# Mutations in a minibinder against a YdhG-like domain-containing protein

The target was a YdhG-like domain-containing protein from Eubacteriales.

Target sequence: MSYNTNDIMGYAQDPIVFSNEQGGNELYEKVKEVMVYGINENGLPATMFEDTIKSGGMFGTKCPLLMIRHSDSSCRFFMIGIFVYGNQVMFALFGESAENTKYNRKQYYQENGNFIKAALIKPDEFKLQSELQWREDILNVFNNATH

Starting binder sequence: MNPLLIIMLDLRKNHVVFQMKKVGATKEQVQELKDVANKLIDKGFSEENFEKAIKVIQKLKKEIKDEELFESLEKMEKIAKKMKEVYIEEEAAS

Here is the predicted structure of the unmutated complex.
């Protein structure tokens, strides 16, 4: 199954770029291996699978995508795209937690004086902190894999 | 051209369009941004097309008072400028 850019909730963070003299394919396979190991070693509730993402029309751009999602299907945390171009490997982080999105929307409505809409949004603070911690745990595994 | 930059531009455009509609941008403003971004996303690379896209983004940054949308437009502008830089380098190498 492939993802279209219109199917991604949230937005990508700025990409992280590495140069790889051996070629990005080898770094990509290494990162996959280390991520599986780190997720399992830390007991993180994550599902990892390979897919593709497509952008544009008939002559559009298609890139491999390494998905890392929270095992709980009601949560949408990090999606890590790993893209190889020439002698570079770029990592792009997609998505945002469902609770963080609620918090951001509530804050936006409050700051713009829409207090009724803000009051209807009730993020679960404990769930939000849990989602943020999961995000940091995945990032720590990723950072260890890329050092 | 780096395909990751194209994907990032597309995702950023979708987010910016969502934010523009939320703050009440006009249909004309939204369509203008989509047109210049989609031309790059569809690999219509030229100095003219990059300059048009960057100019439209900069115009919106001057008109927008919403801080969150302004920041998203800044990130979109950075991607477009990086794509232009890559395009110029690739043209010089050919």
């Amino acid at each position: 199954m492939s993802y279209n850019t219109n199917d991604i909730m949230g937005y990508a963070q700025d990409p992280i770029v590495f140069s790889n003299e051996q070629g990005g394919n080898e770094l990509y396979e290494k990162v996959k291996e280390v991520m599986v190991y780190g997720i399992n070693e830390n007991g993180l509730p994550a599902t990892m699978f390979e897919d593709t993402i497509k952008s544009g029309g008939m002559f559009g751009t298609k890139c491999p995508l390494l998905m890392i999602r929270h095992s709980d299907s009601s949560c949408r945390f990090f999606m890590i795209g790993i893209f190889v171009y020439g002698n570079q490997v770029m990592f792009a982080l997609f998505g945002e937690s469902a609770e963080n999105t609620k918090y951001n929307r509530k804050q936006y409505y409050q700051e713009n004086g829409n207090f009724i809409k803000a009051a209807l949004i009730k993020p679960d603070e404990f769930k939000l902190q849990s989602e943020l911690q999961w995000r940091e745990d995945i990032l720590n595994v990723f950072n260890n894999a890329t050092h | 051209m780096n395909p990751l930059l194209i994907i990032m531009l597309d995702l950023r455009k979708n987010h910016v369009v969502f934010q523009m509609k939320k703050v009440g941008a006009t249909k004309e403003q939204v369509q203008e941004l989509k047109d210049v971004a989609n031309k790059l996303i569809d690999k219509g690379f030229s100095e003219e097309n990059f300059e048009k896209a960057i100019k439209v983004i900069q115009k919106l940054k001057k008109e927008i008072k919403d801080e969150e949308l302004f920041e998203s437009l800044e990130k979109m502008e950075k991607i477009a400028k990086k794509m232009k830089e890559v395009y110029i380098e690739e043209e010089a190498a050919s």

All structures and changes in binding described here were predicted by computation, and none was checked experimentally.

## 1. p.Met8Tyr and p.Ser72Glu

With p.Met8Tyr and p.Ser72Glu, predicted affinity increased, and this mutant replaced the starting design as the running best. In binder helix 1, Met8 had only grazed target Pro15, whereas Tyr8 packed against it, as aromatic rings often do with proline. Position 72, in helix 4, made no stable target contact in either form. Tyr8 was the likelier cause, although neither mutation was tested alone.

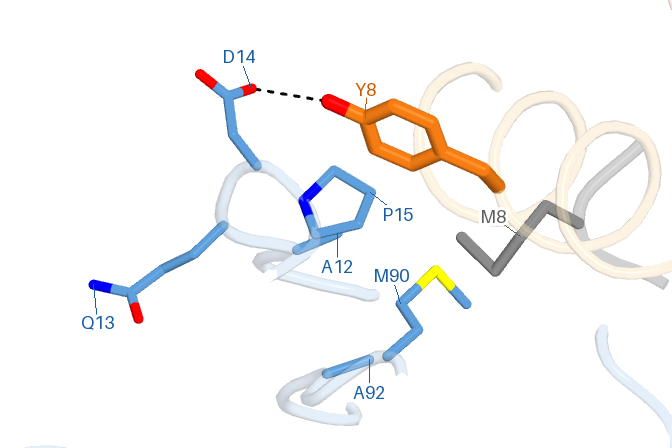
Binder p.Met8Tyr, with the old side chain in gray, the new one in orange and target residues, including Asp14, Pro15 and Met90, in blue. Only one of the repeated predictions is pictured each time, with dashes for its possible hydrogen bonds; the description keeps to bonds found in a majority of the models.

## 2. p.Ile7Ala and p.Lys22Pro

The mutant carrying p.Ile7Ala and p.Lys22Pro scored far below the running best and was discarded. No reliable complex was predicted. Binder Ile7 had rested on target Phe83 and Met90, a hydrophobic patch that alanine would cover poorly. Lys22 had no lasting target contact, but proline there could have disrupted helix 1.

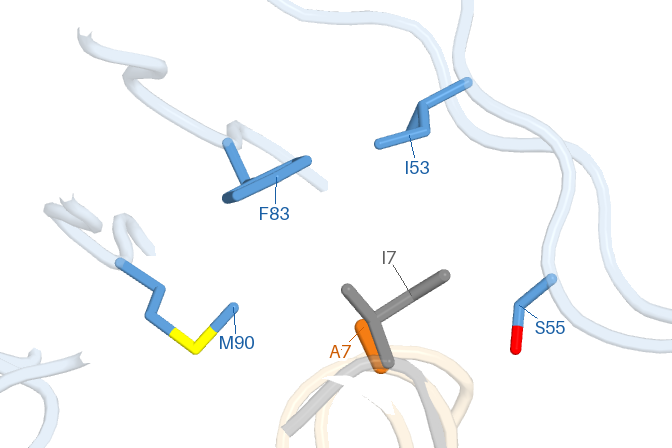
Binder p.Ile7Ala, overlaid on the earlier pose, near target Phe83 and Met90.

## 3. p.Asn2Thr

Predicted affinity was essentially unchanged by p.Asn2Thr, which was not retained. In the binder's N-terminal loop, a hydrogen bond from Asn2 to target Gln88 gave way to packing of Thr2 on target Tyr85. This and some added packing along helix 1 apparently offset the lost bond.

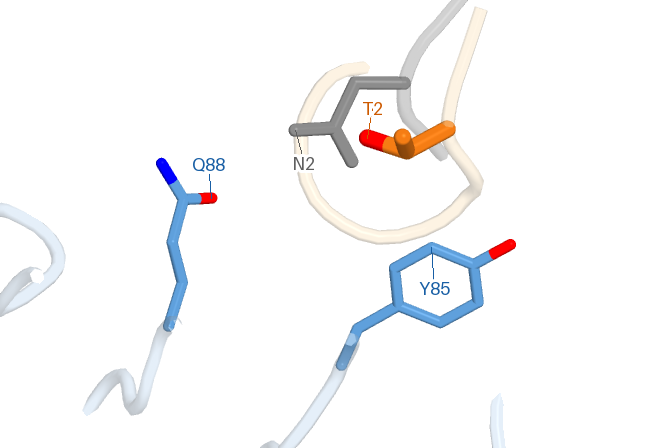
Binder p.Asn2Thr beside target Tyr85 and Gln88.

## 4. p.His15Val and p.Lys43Val

Together, p.His15Val and p.Lys43Val caused a large decrease in predicted affinity and were rejected. The binder's placement became uncertain. His15, in helix 1, had lain against target Tyr11, while the binder's loop residue Lys43 had contacted target Thr61 and hydrogen-bonded to the Gly60 backbone. Valine offers neither a ring nor a long polar side chain, so either mutation could have been responsible.

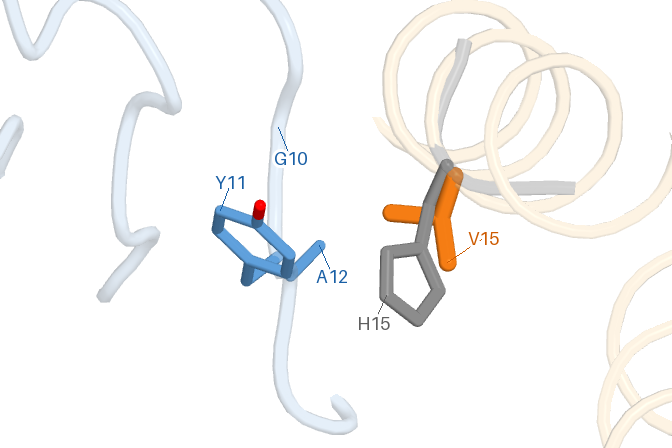
Binder p.His15Val, overlaid on the earlier pose, near target Gly10, Tyr11 and Ala12.

## 5. p.Arg12Gln

The p.Arg12Gln mutant scored far above the running best and took its place. Arg12, in binder helix 1, had formed a salt bridge with target Asp14; Gln12 merely brushed target Tyr11. However, binder Tyr8 gained packing against target Ala12 and Gln13 and a hydrogen bond to the Asp14 backbone. The shorter, neutral glutamine may have let Tyr8 settle into this loop, outweighing the lost salt bridge.

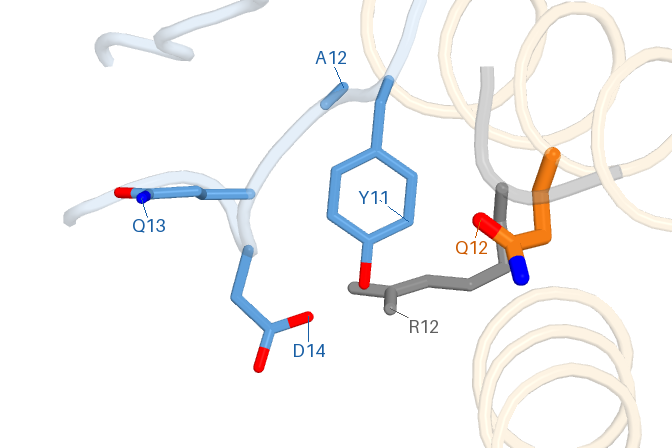
Binder p.Arg12Gln beside target Tyr11, Ala12, Gln13 and Asp14.

## 6. p.His15Arg and p.Glu72Asn

Predicted affinity decreased sharply with p.His15Arg and p.Glu72Asn, and neither was kept. Binder Arg15 still lay against target Tyr11, as histidine had. In the running best, binder Glu72 now packed on and hydrogen-bonded to that tyrosine, but the shorter Asn72 did neither. Binder Lys75 also lost its hydrogen bonds to target Tyr11 and the Ala12 backbone. This suggested a loosened helix 4, without excluding an effect of Arg15.

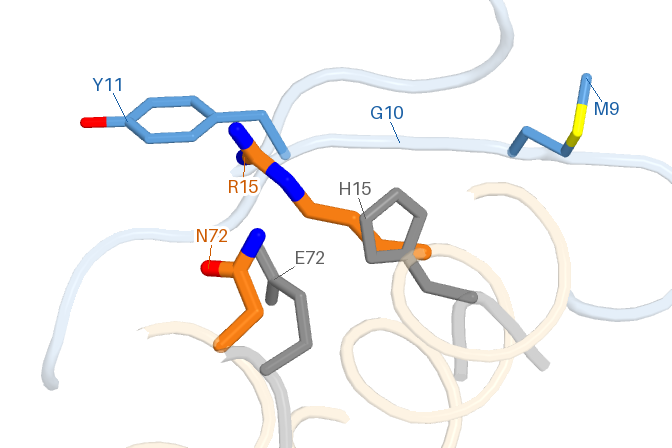
Binder p.His15Arg and p.Glu72Asn with target Met9, Gly10 and Tyr11.

## 7. p.Ile7Val and p.His15Arg

Combining p.Ile7Val with p.His15Arg gave a mutant that scored far below the running best and was dropped. It could not be docked with confidence. Valine, one carbon smaller than binder Ile7, might have underfilled the space over target Phe83 and Met90. Arginine also replaced the binder ring that had met target Tyr11, leaving the cause ambiguous.

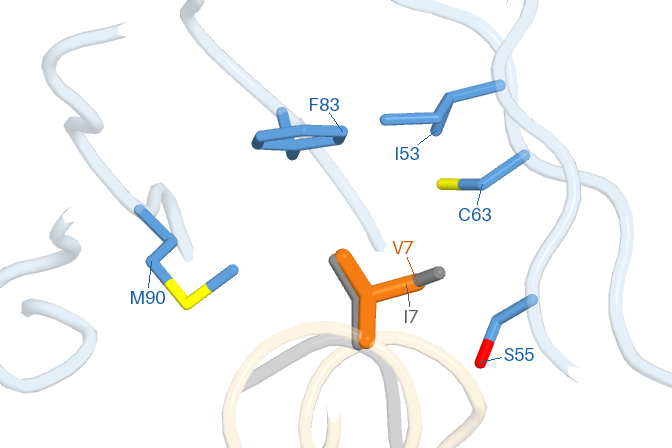
Binder p.Ile7Val, overlaid on the earlier pose, near target Cys63, Phe83 and Met90.

## 8. p.Leu4Ile and p.Ile64Leu

An increase in predicted affinity followed p.Leu4Ile and p.Ile64Leu, and both entered the running best. Near the start of binder helix 1, Leu4 had contacted target Phe83, Tyr85 and Gln88; Ile4 additionally reached Pro15, Val84 and Met90. Binder Asn2 traded its hydrogen bond to target Gln88 for one to the Tyr85 backbone. Binder loop position 64 had no persistent target contact before or after, so a better fit of the β-branched Ile4 was the plausible, though not isolated, explanation.

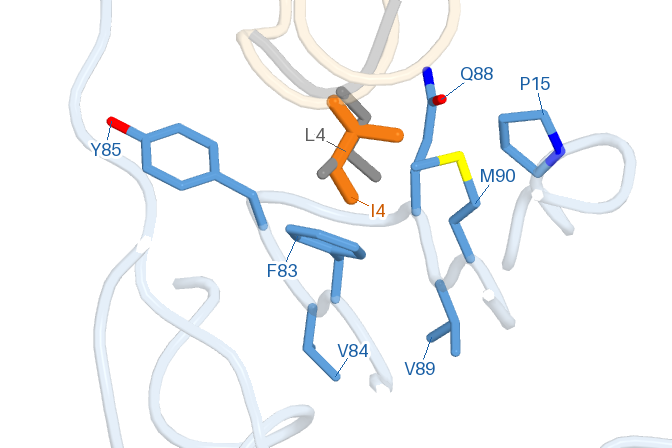
Binder p.Leu4Ile among target Pro15, Phe83, Val84, Tyr85, Gln88 and Met90.

## 9. p.Tyr8Met and p.Gln12Lys

The pair p.Tyr8Met and p.Gln12Lys greatly decreased predicted affinity and was not adopted. No dependable binding mode emerged. Binder Tyr8 had packed along target Ala12 to Pro15 and against Met90, and had hydrogen-bonded to both the side chain and backbone of Asp14. Methionine lacks its ring and hydroxyl. Lysine replaced the barely engaged Gln12 with a long cation, perhaps reviving the drawback of arginine.

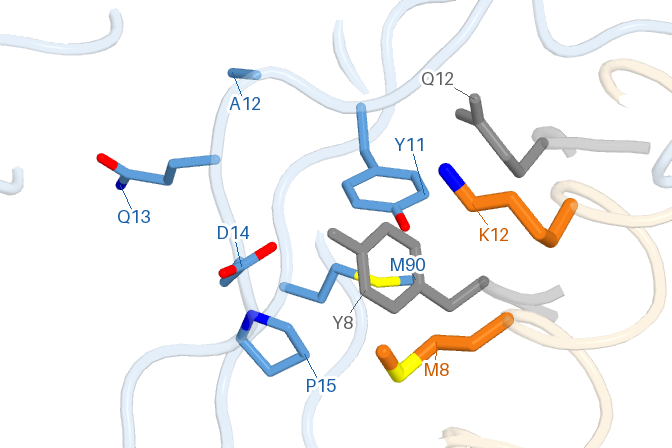
Binder p.Tyr8Met and p.Gln12Lys with target Tyr11 to Pro15 and Met90.

## 10. p.Ile7Val and p.Asp42Glu

With p.Ile7Val and p.Asp42Glu, the binder scored far below the running best, which stood. The modelled complex was unreliable. Binder Ile7 had covered target Cys63, Phe83 and Met90, and Asp42, in helix 2, had hydrogen-bonded to the target Gly57 backbone. Although chemically conservative, valine could have left a gap, and the longer glutamate could have misplaced the carboxylate.

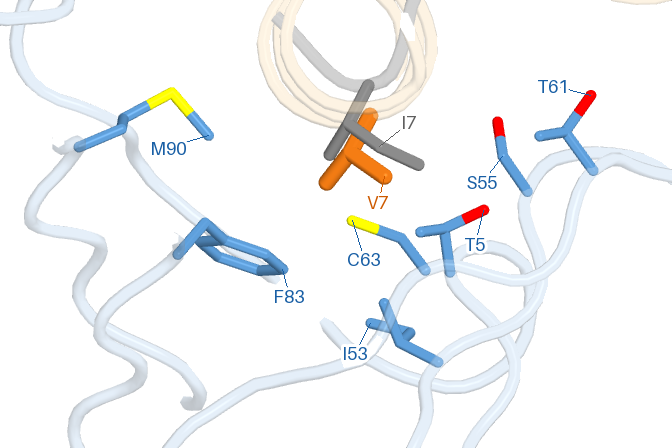
Binder p.Ile7Val near target Cys63, Phe83 and Met90.

## 11. p.Ile6Leu and p.Ile41Tyr

Introducing p.Ile6Leu and p.Ile41Tyr led to a steep decrease in predicted affinity, so both were set aside. Binder position 6 remained only marginally in contact near target Ser55. In helix 2, Ile41 had packed on that serine; Tyr41 extended along target Ser55 to Gly57 and hydrogen-bonded to Thr5 and the Lys54 and Gly56 backbones. Meanwhile, binder Tyr8 lost its bond to the target Asp14 backbone, Asp10 its bond to target Ser55, and Leu11 its packing on target Gly10. The bulky tyrosine may have made its contacts by displacing helix 1.

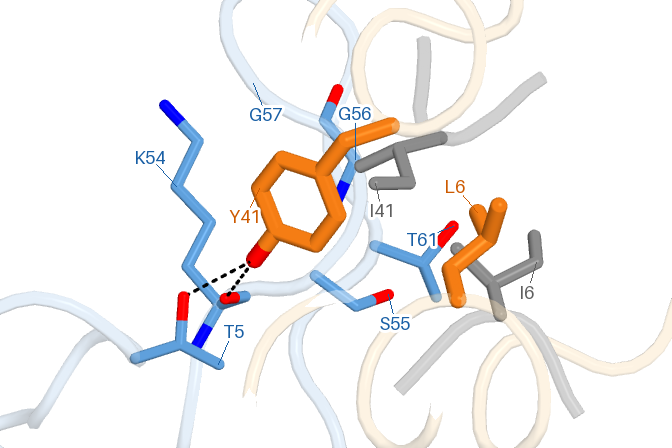
Binder p.Ile41Tyr and p.Ile6Leu with target Thr5 and Lys54 to Gly57.

## 12. p.Glu71Lys

On its own, p.Glu71Lys scored far below the running best and was rejected. Neither side chain at this helix 4 position made stable contact with the target. Nevertheless, binder Glu72 lost its hydrogen bond to target Tyr11, and binder Lys75 no longer packed on that ring. The charge reversal may have disturbed these neighbors, for example by repelling Lys75.

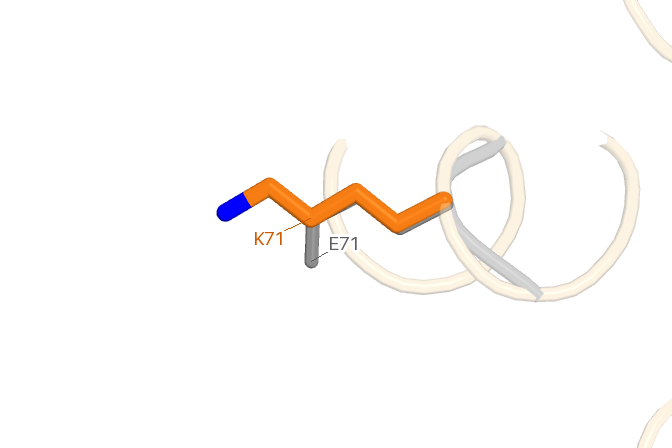
Binder p.Glu71Lys, with no target residue near enough to be drawn.

## 13. p.Ile4Met and p.Asp10Glu

Predicted affinity decreased greatly when p.Ile4Met accompanied p.Asp10Glu, and neither was carried forward. The binder's position was left unresolved. Flexible methionine may have fitted less snugly than Ile4 among target Pro15, Phe83, Tyr85 and Met90. Binder Asp10, also in helix 1, had hydrogen-bonded to target Thr5 and Ser55, an arrangement that glutamate might overshoot.

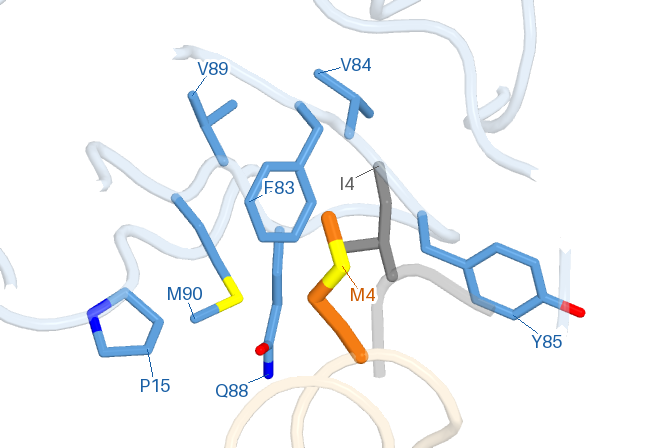
Binder p.Ile4Met among target Pro15, Phe83, Tyr85 and Met90.

## 14. p.Ile4Leu and p.Leu11Val

The mutant with p.Ile4Leu and p.Leu11Val scored far below the running best and was discarded. It yielded no trustworthy complex. Leucine at binder position 4 had supported an interface earlier, so suspicion fell mainly on Val11. Binder Leu11 had packed against target Thr5, Gly10 and Phe94, and valine is both shorter and less favorable in a helix.

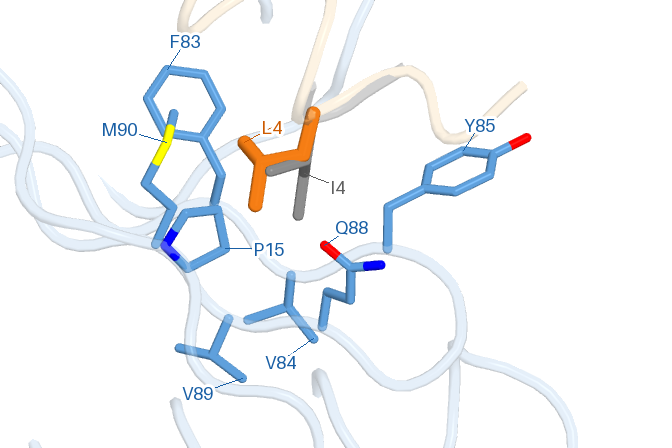
Binder p.Ile4Leu, overlaid on the earlier pose, near target Pro15, Phe83, Tyr85 and Met90.

## 15. p.Leu11Ala and p.His15Phe

A large decrease in predicted affinity came with p.Leu11Ala and p.His15Phe, leaving the running best unchanged. Again, no bound arrangement was convincing. Alanine would remove most of binder Leu11's reach toward target Thr5, Gly10 and Phe94. Phenylalanine preserved a ring where binder His15 had met target Tyr11, but lacked its polarity. The two effects could not be separated.

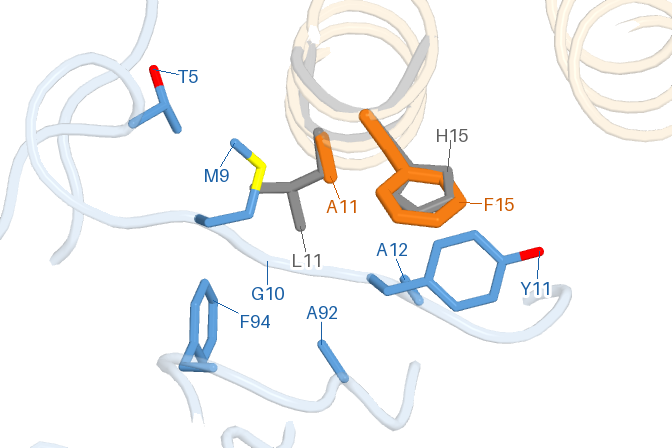
Binder p.Leu11Ala and p.His15Phe, overlaid on the earlier pose, near target Thr5, Gly10, Tyr11 and Phe94.

## 16. p.Glu47Ile

With p.Glu47Ile, predicted affinity decreased, and the mutation was not kept. This position in binder helix 3 had no sustained target contact with either residue. Binder Pro3 gained packing on target Thr61 while binder Lys75 lost packing on target Tyr11, but these indirect changes did not clearly explain the result.

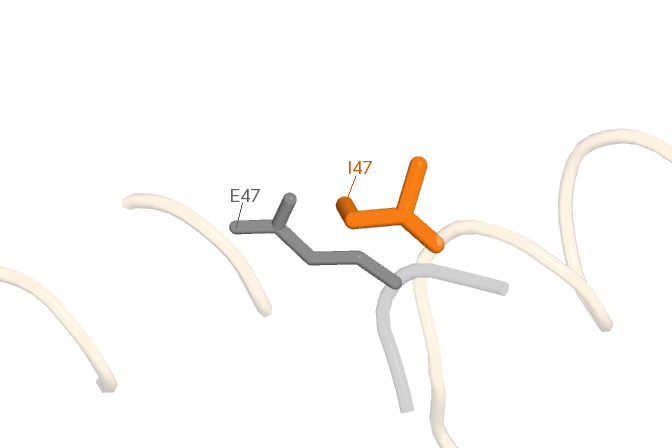
Binder p.Glu47Ile, with no target residue within drawing range.

## Final design and the target's preferences

Mutant 8 was the best overall. It carried p.Leu4Ile, p.Met8Tyr, p.Arg12Gln, p.Ile64Leu and p.Ser72Glu, scored far above the starting design and had a confidently predicted interface.

Final binder sequence: MNPILIIYLDLQKNHVVFQMKKVGATKEQVQELKDVANKLIDKGFSEENFEKAIKVIQKLKKELKDEELFEELEKMEKIAKKMKEVYIEEEAAS

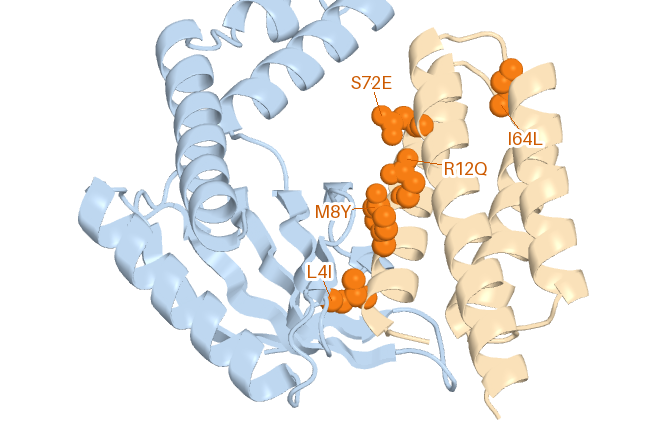
The final complex, with the target in pale blue, the binder in pale orange and side chains differing from the start as orange spheres.

The predictions favored a binder whose helix 1 presented well-fitted aliphatic side chains: Ile4 and Ile7 over target Phe83 and Met90, and Leu11 against target Phe94. They also favored tyrosine at binder position 8, combining packing on target Pro15 with hydrogen bonds to Asp14, alongside neutral glutamine rather than arginine at position 12.

Around this core, the preferred binder kept short carboxylates at Asp10, for target Thr5 and Ser55, and at Asp42, for the Gly57 backbone, with Lys43 reaching the Gly60 backbone. Target Tyr11 was met by the ring of binder His15 and the long polar side chains of Glu72 and Lys75.

The predictions disfavored shrinking binder positions 7 or 11, replacing His15, shortening Glu72, lengthening Asp10 or Asp42, and adding bulk at position 41, although all this evidence came from paired mutations. Single mutations argued against replacing binder Glu71 with lysine or Glu47 with isoleucine, even though neither position held a stable contact with the target.